# Shaping a minibinder for a DUF4276 domain

Our target is a DUF4276 domain-containing protein from Planctomycetia: MTEKQPVILTVTIETQNQRWFVAGITLSGEPIELMCSEPGNLTPYVGKEFDEQVSFLRHRLSGVLQRGCDRLWGRMMKPCQIVFITDDAFADADDQLGCRVAEHFVQWMTRPPVVFYQCQNGWSDPSEVKLDCLAGTIDDEVHQAFVNGLPALVGSLRHLERWERASNAGK

Our starting design is an 85-residue minibinder: PTEDEYDLLDIRDMVNRILRIEKKYNPFDDELKKMAKELKKEVEDALDNIDNYSKEEVKELAEEYKKRMKEIYEIAYDQQDEYLQ

The predicted pose of the binder on its target:
């Protein structure tokens, strides 16, 4: 019997460009580039009533997560942990939007477990990334693999962004 | 769409994903397949007739279907390593 490789499935949310990235991290800390959105993919929630913004983001991110899981399945991998990484604007404490979205996924999805992190000051410098846990849990061993892989993850996200920008520029 | 209608759309997408996995890899047992096929039919019928339901009825359907979809998903997670290649 072939056993699927456990992988940390990460979903990164970038509010400045209203986009998302999906990547994996192996338990040895190696990144796996999976997919990303065009800029503006998350924009339709802007200008809506608060509850509708929450509902739209929950729905959009649910679809993103399902597609990410399908990509892992096609590679004989399974998520052992889901990690959302948000920027500081997404989880601004004053509007509570990010917290409402985070609580939904943590309560809804328990296998594998979900954790939401807020990244202070973005992820421009991998050595300076500081993550605050907004919601959920992560086992210590899985957390160590995530931390070990985070600098390489940031590099992979920049590579996906450059590839997408080059593709859009030819249009 | 309301929150509950988005939940129904999510559930439809999730159960269709389970059935696509079953068709491609055949990892799931007969009970899980039955649960997924029943939920798929029910959620698709609800979405097709959504205008015939009150907001309270849609909420009740969404709550029931979320519970069933969560159960299906947890069982599927346990079975995903059991298939033959």
């Amino acid at each position: 019997m072939t056993e699927k490789q456990p992988v940390i499935l990460t979903v990164t949310i970038e509010t400045q460009n209203q986009r998302w990235f999906v990547a994996g991290i192996t338990l040895s800390g190696e990144p796996i580039e999976l997919m990303c959105s065009e800029p503006g993919n998350l924009t339709p929630y802007v200008g809506k009533e608060f509850d509708e913004q929450v509902s739209f983001l929950r729905h959009r991110l649910s679809g993103v997560l399902q597609r990410g899981c399908d990509r892992l399945w096609g590679r004989m991998m399974k998520p052992c942990q889901i990690v959302f990484i948000t920027d500081d604007a997404f989880a601004d404490a004053d509007d509570q939007l990010g917290c409402r979205v985070a609580e939904h996924f943590v309560q809804w999805m328990t296998r594998p477990p979900v954790v939401f992190y807020q990244c202070q000051n973005g992820w421009s410098d991998p050595s300076e990334v500081k993550l605050d846990c907004l919601a959920g849990t992560i086992d210590d061993e899985v957390h160590q693999a995530f931390v070990n892989g985070l600098p390489a993850l940031v590099g992979s996200l920049r590579h996906l962004e450059r590839w997408e920008r080059a593709s859009n520029a030819g249009k | 769409p309301t929150e509950d209608e988005y939940d129904l759309l999510d559930i439809r997408d999730m159960v269709n994903r389970i059935l696509r996995i079953e068709k491609k890899y055949n990892p799931f047992d007969d009970e899980l397949k039955k649960m997924a096929k029943e939920l798929k039919k029910e959620v698709e019928d609800a979405l097709d007739n959504i205008d015939n339901y009150s907001k309270e009825e849609v909420k009740e359907l969404a709550e029931e279907y979320k519970k069933r979809m969560k159960e299906i998903y947890e069982i599927a997670y346990d079975q995903q390593d059991e298939y033959l290649q």

The site on the target is largely helical. It offers the rings of Trp73 and Trp108, the acidic Asp70, and basic residues including Lys4, Arg58, Lys78 and Arg111. The binder meets it mainly with its first and third helices.

Every structure and outcome here is a computer prediction, and no binding has been measured. We compare each mutant with the running best, which at first is the starting design.

## The amino terminus and the tryptophan patches

We begin with Pro1→Met, in a loop where the binder's proline has no stable contact with the target. The mutant ranks higher and becomes the running best. Methionine only grazes the target's Glu52, so the contacts do little to explain the gain.

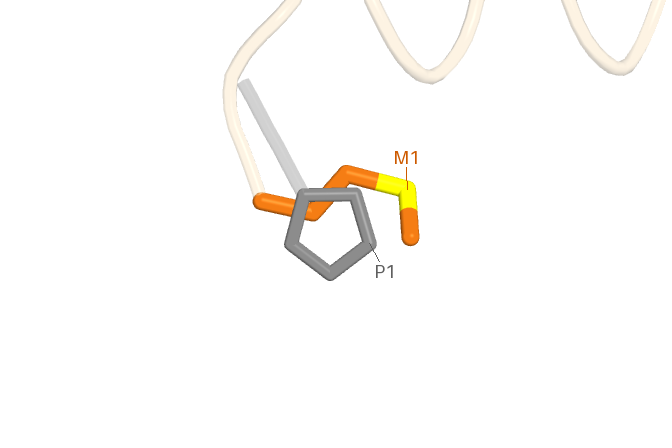
Pro1→Met, with the old side chain in gray and the new in orange; target residues, blue in close-ups, are too distant to appear here. The close-ups each come from a single predicted structure, whose polar contacts are dashed; the description keeps to bonds found in a majority of the models.

Next is Lys66→Val, in the third helix. The lysine lies against the target's Trp108, with its positive charge near the target's Arg58. Predicted affinity rises, and we keep the valine. It still touches Trp108, and now the binder's Asp7, Asp10 and Ile11 do too. Removing the repulsion probably lets the binder settle closer around that ring.

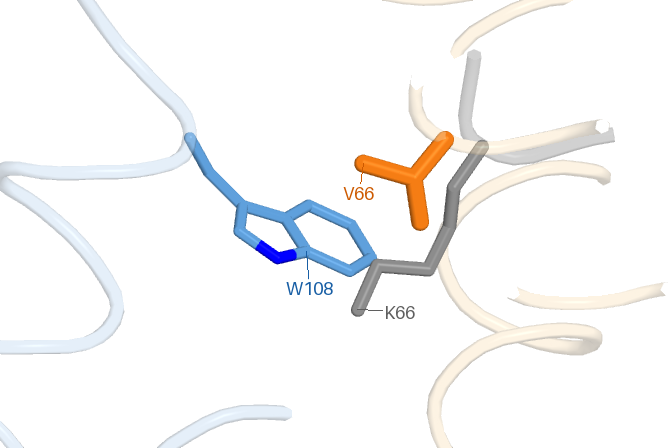
Lys66→Val beside the target's Trp108.

Tyr25→Arg changes a residue at the end of the first helix that rests on the target's Trp73. This mutant ranks far lower. Arginine still reaches Trp73, but the binder's Asp7, Asp10 and Ile11 all leave the target's Trp108. An aromatic ring here may help seat the whole helix.

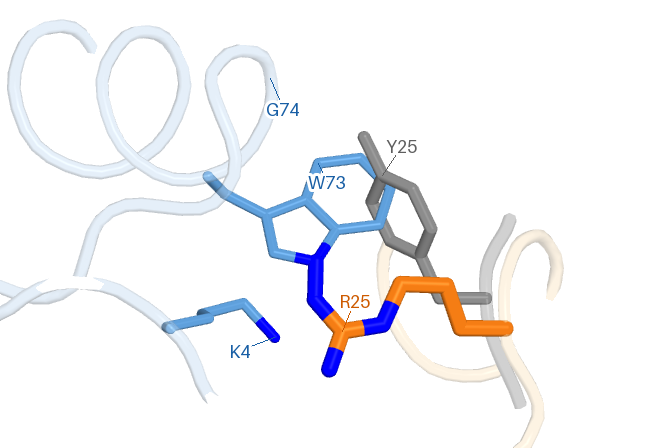
Tyr25→Arg with the target's Lys4, Trp73 and Gly74.

Near the other end of that helix, Asp7→Ser shortens a side chain that leans on the target's Trp108. The mutant is predicted to bind much more weakly. Serine just brushes the target's Arg58, the binder's Asp10 and Ile11 come off Trp108, and its Lys70 loses a hydrogen bond to the backbone of the target's Gln107. Serine may be too small to support this patch.

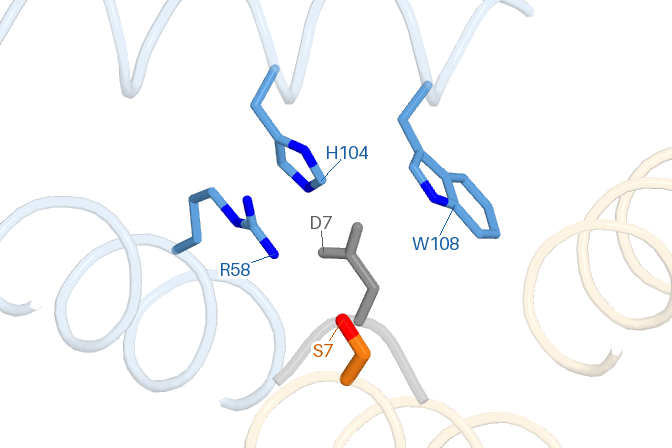
Asp7→Ser with the target's Arg58, His104 and Trp108.

## Along the first and third helices

Now consider Arg17→Ile. This first-helix arginine lies across the target's Gln66 and forms a salt bridge with its Asp70. Predicted affinity falls sharply, and the binder can no longer be placed reliably. We have no new contacts to inspect, but a short, branched hydrocarbon presumably cannot replace arginine's long reach to a carboxylate.

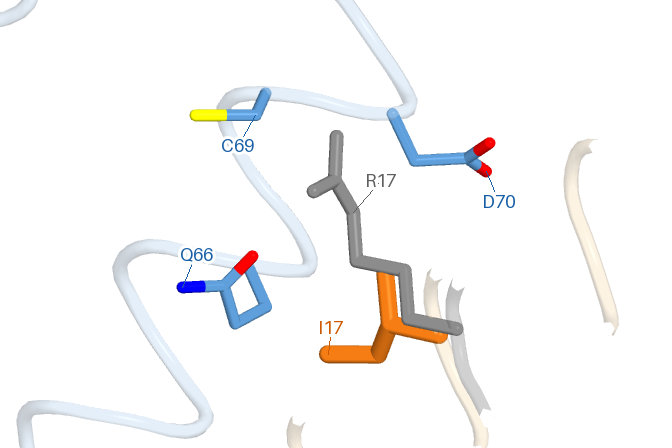
Arg17→Ile with the target's Gln66, Cys69 and Asp70.

The next mutant combines Tyr77→Asp and Leu84→Met in the third helix. The tyrosine touches the target's Arg111 and Pro112 and hydrogen-bonds to the backbone of its Pro79, while the leucine sits against the target's Thr2, Glu3, Lys4 and Met76. The pair is predicted to bind more tightly, and both replacements join the running best.

The new Asp77 forms salt bridges with the target's Lys78 and Arg111, plus a backbone hydrogen bond with Lys78. Met84 nestles among the target's Lys4, Trp73, Met76 and Met77, bonding backbone to backbone with Lys4. The binder's Asp81 also gains a salt bridge to Lys4, though its Glu74 loses a hydrogen bond to the target's Thr110. An acid plausibly suits these basic neighbours, and flexible methionine this uneven surface, but we cannot divide the credit.

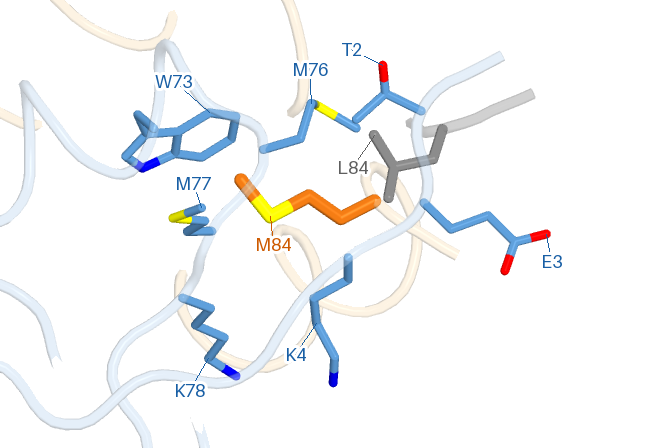
Leu84→Met among target residues including Lys4, Trp73, Met76 and Met77.

Back in the first helix, Leu9→Asn puts a polar group where leucine only skims the target's His59. The mutant ranks far lower, with no dependable placement on the target. So faint a contact cannot explain that; perhaps leucine supports the binder's own helix, a shape that asparagine tends to disfavor.

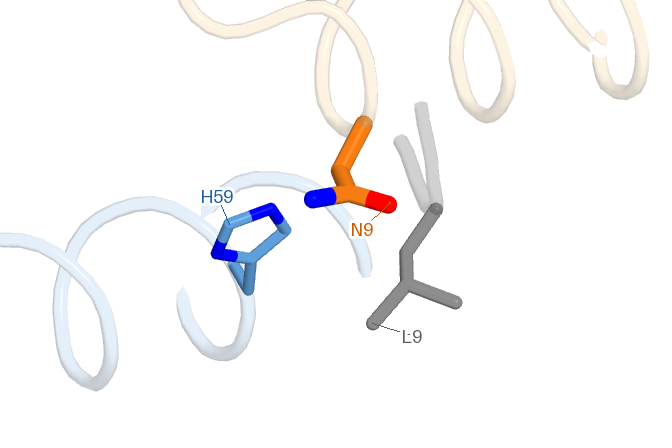
Leu9→Asn beside the target's His59.

Tyr6→Phe and Met84→Gln come together. The tyrosine covers the target's Glu52, Ser55, Phe56 and His59, and the methionine occupies the patch around the target's Lys4 and Met76. Predicted affinity falls steeply. Phenylalanine keeps all its partners except Glu52, whereas glutamine makes no lasting contact, and the binder's Asp81 loses its bridge to Lys4. The larger disruption is at position 84, although either replacement could contribute.

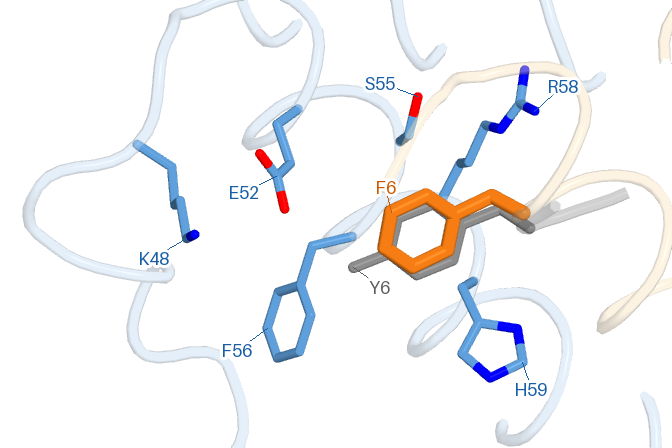
Tyr6→Phe with target residues including Glu52, Ser55, Phe56 and His59.

## The basic patches and their neighbours

Asp78→Thr removes a third-helix carboxylate that pairs with the target's Arg111. The ranking is about the same, so the running best stands. Threonine hardly reaches the arginine. The salt bridge seems dispensable, possibly because the binder's Asp77 already engages that charge.

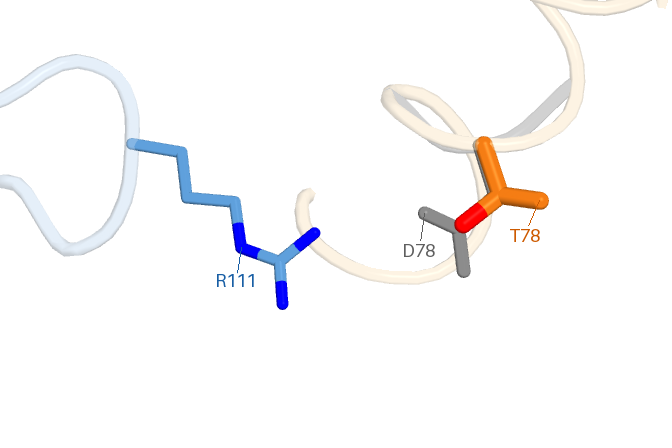
Asp78→Thr beside the target's Arg111.

Met84→Asn changes only the residue lying against the target's Lys4, Trp73, Met76 and Met77. The mutant is predicted to bind far more weakly. Asparagine merely grazes the target's Thr2. The binder's Asp77 loses its backbone hydrogen bond with the target's Lys78, and its Asp81 loses the bridge to Lys4. With position 84 isolated, we can infer that a hydrophobic side chain helps hold this helix end in place.

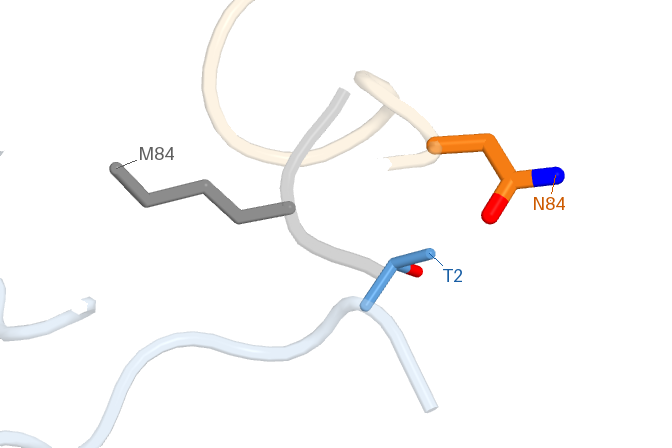
Met84→Asn near the target's Thr2, with the old binder laid onto the new pose.

With Asp7→Tyr, a large ring replaces an acid that, in the running best, bridges to the target's Arg58 and touches its Trp108. Predicted affinity is essentially unchanged, and aspartate stays. Tyrosine lies against the target's Arg58, His104 and Trp108, so added surface may offset the lost charge. Serine, you will recall, offers neither.

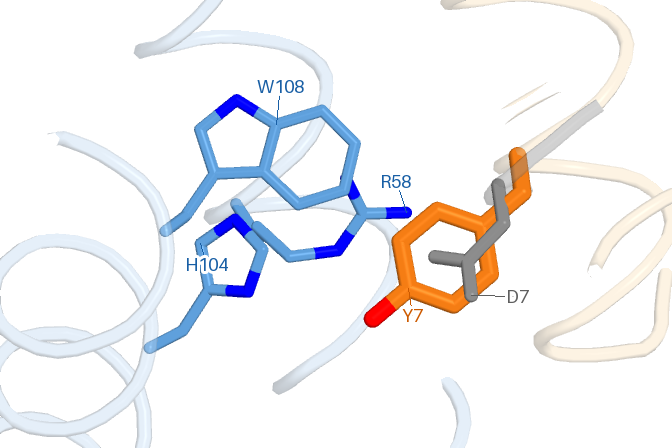
Asp7→Tyr with the target's Arg58, His104 and Trp108.

Asp78→Gln swaps the acid paired with the target's Arg111 for a longer, neutral amide. This mutant ranks about level with the running best and is not carried forward. Glutamine finds no consistent partner, which again suggests that this bridge adds little.

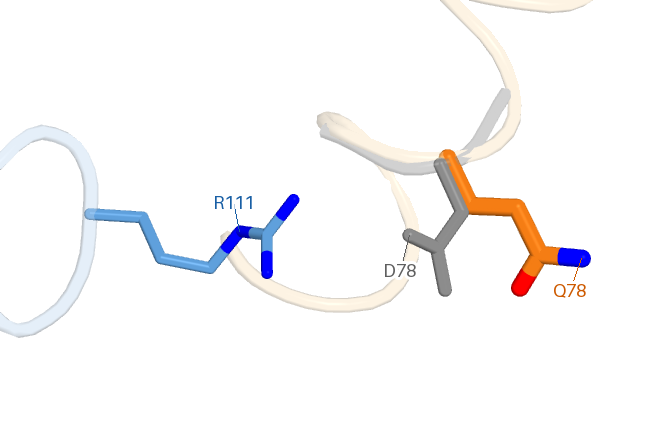
Asp78→Gln near the target's Arg111.

Leu9→Ala trims the side chain that lightly touches the target's His59. Predicted affinity falls a long way, and the binder's position becomes uncertain. Alanine favors helices, so helix preference alone cannot account for both replacements here. Leucine's hydrophobic bulk may support the binder's fold, though the interface contacts cannot tell us.

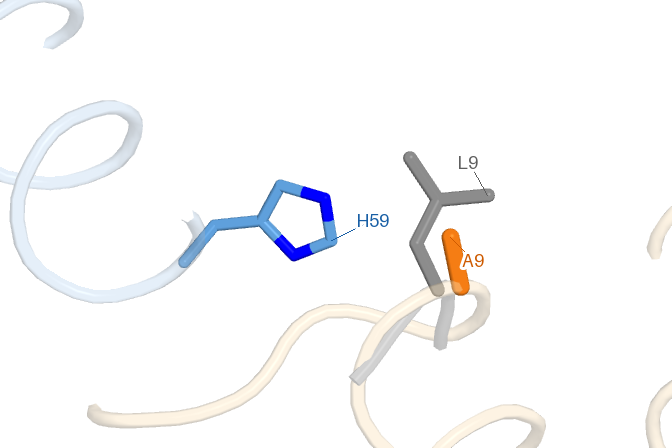
Leu9→Ala beside the target's His59, with the mutant laid onto the earlier design's pose.

## Around the target's Asp70, Trp73 and Lys78

Gln80→Met alters a third-helix residue that rests against the target's Trp73 and Lys78. The mutant ranks much lower. Methionine keeps Trp73 but lets go of Lys78, and the binder's Ile21 and Pro27 slip off the tryptophan. Glutamine's polar tip may help maintain the arrangement of both helices around that ring.

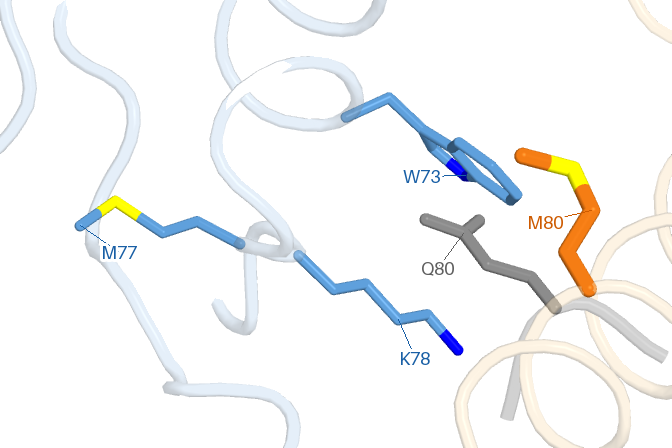
Gln80→Met with the target's Trp73, Met77 and Lys78.

Now take Ile21→Val with Tyr25→Asn. Both original residues touch the target's Trp73, and the tyrosine also hydrogen-bonds to the backbone of its Gly74. The mutant is predicted to bind more weakly. Valine has no regular contact, while asparagine makes a backbone hydrogen bond with Trp73 and touches the target's Met76. Third-helix contacts shift as well. The smaller side chains probably cover the tryptophan less well, but their effects cannot be separated.

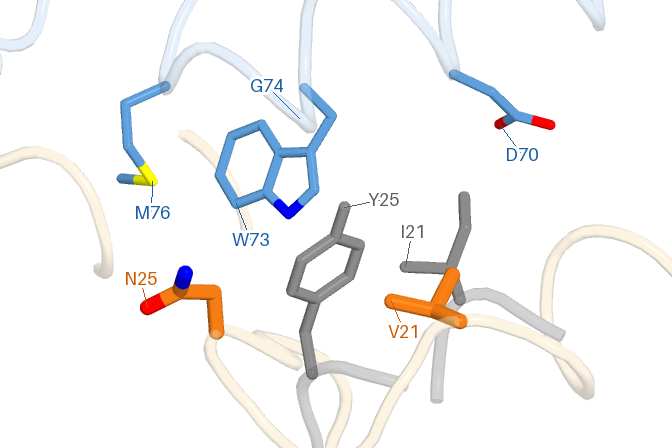
Ile21→Val and Tyr25→Asn with the target's Asp70, Trp73, Gly74 and Met76.

Arg17→Lys retains the positive charge at the position that meets the target's Gln66 and Asp70. It ranks far lower, and no trustworthy bound arrangement emerges. Charge alone is apparently insufficient. Taken with the isoleucine result, this suggests a need for arginine's reach and its flat, hydrogen-bonding guanidinium group.

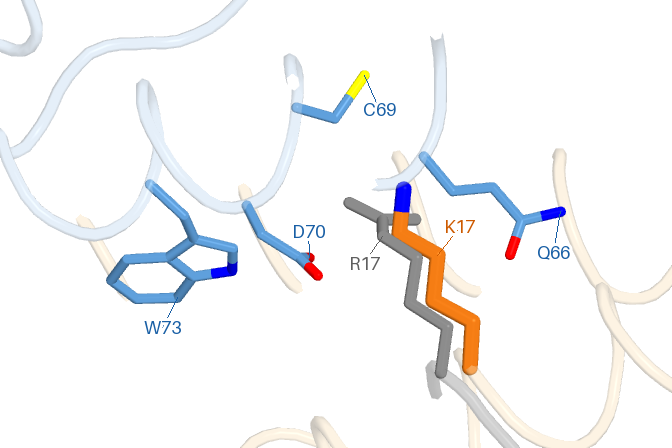
Arg17→Lys with the target's Gln66, Cys69, Asp70 and Trp73.

Tyr83→Phe takes the hydroxyl off a third-helix ring that lies on the target's Trp73 and Met76. Predicted affinity holds about steady, and we retain tyrosine. Phenylalanine touches the same residues, so the ring probably does the work.

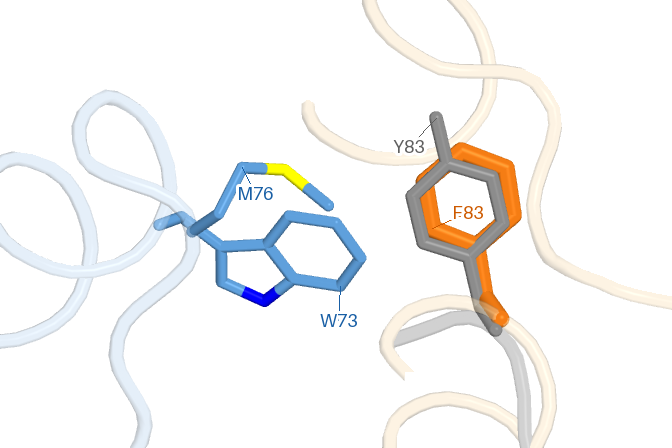
Tyr83→Phe with the target's Trp73 and Met76.

Asp81→Ser replaces a third-helix acid that forms salt bridges with the target's Lys4 and Lys78. The mutant is predicted to bind much more weakly. Serine hydrogen-bonds to Lys78, but the bridges are gone. The binder's Tyr83 also leaves the target's Trp73, and its Met84 leaves the target's Met76 and Met77. The charge likely secures the helix end so that these neighbours can pack.

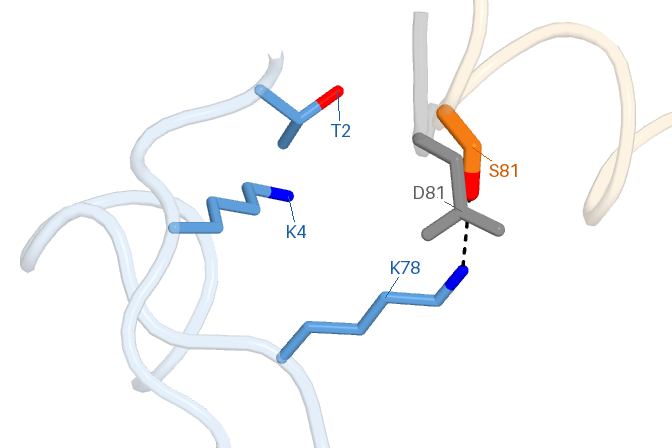
Asp81→Ser with the target's Thr2, Lys4 and Lys78.

## The interface as a whole

The best design overall carries Pro1→Met, Lys66→Val, Tyr77→Asp and Leu84→Met. It ranks far higher than the starting design, and its interface is predicted with confidence.

Here is its sequence: MTEDEYDLLDIRDMVNRILRIEKKYNPFDDELKKMAKELKKEVEDALDNIDNYSKEEVKELAEEYVKRMKEIYEIADDQQDEYMQ

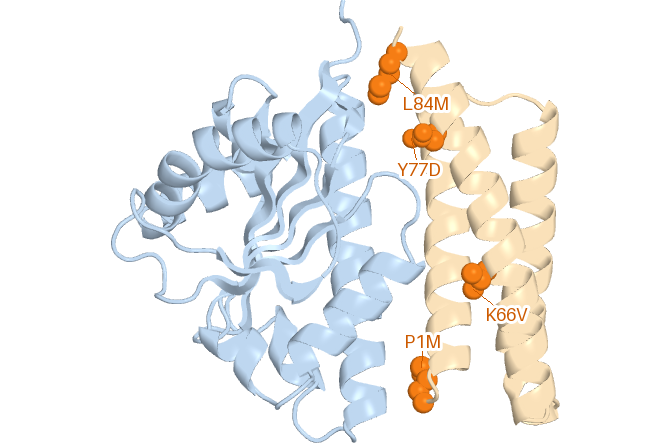
The whole final complex, with the target in pale blue, the binder in pale orange and the side chains that differ from the start as orange spheres.

So what does this target want from a binder? Along the binder's first helix, the predictions favor arginine at 17, facing the target's Asp70, and aspartate or tyrosine at 7, beside the target's Arg58 and Trp108. They prefer neutral valine to lysine at nearby position 66. They also favor keeping the target's Trp73 surrounded by the binder's Ile21, Tyr25 and Gln80, with either tyrosine or phenylalanine at 83.

Toward the end of the third helix, they favor acids at 77 and 81 against the target's Lys4, Lys78 and Arg111, together with hydrophobic methionine at 84, although the evidence for 77 comes only from a paired replacement. Position 78 tolerates losing its charge. The binder's Met1 and Leu9 are preferred for reasons the contacts leave open.

The predictions argue against serine at 7 or 81, polar amides at 84, less hydrophobic bulk at 9, and treating lysine as a substitute for arginine at 17.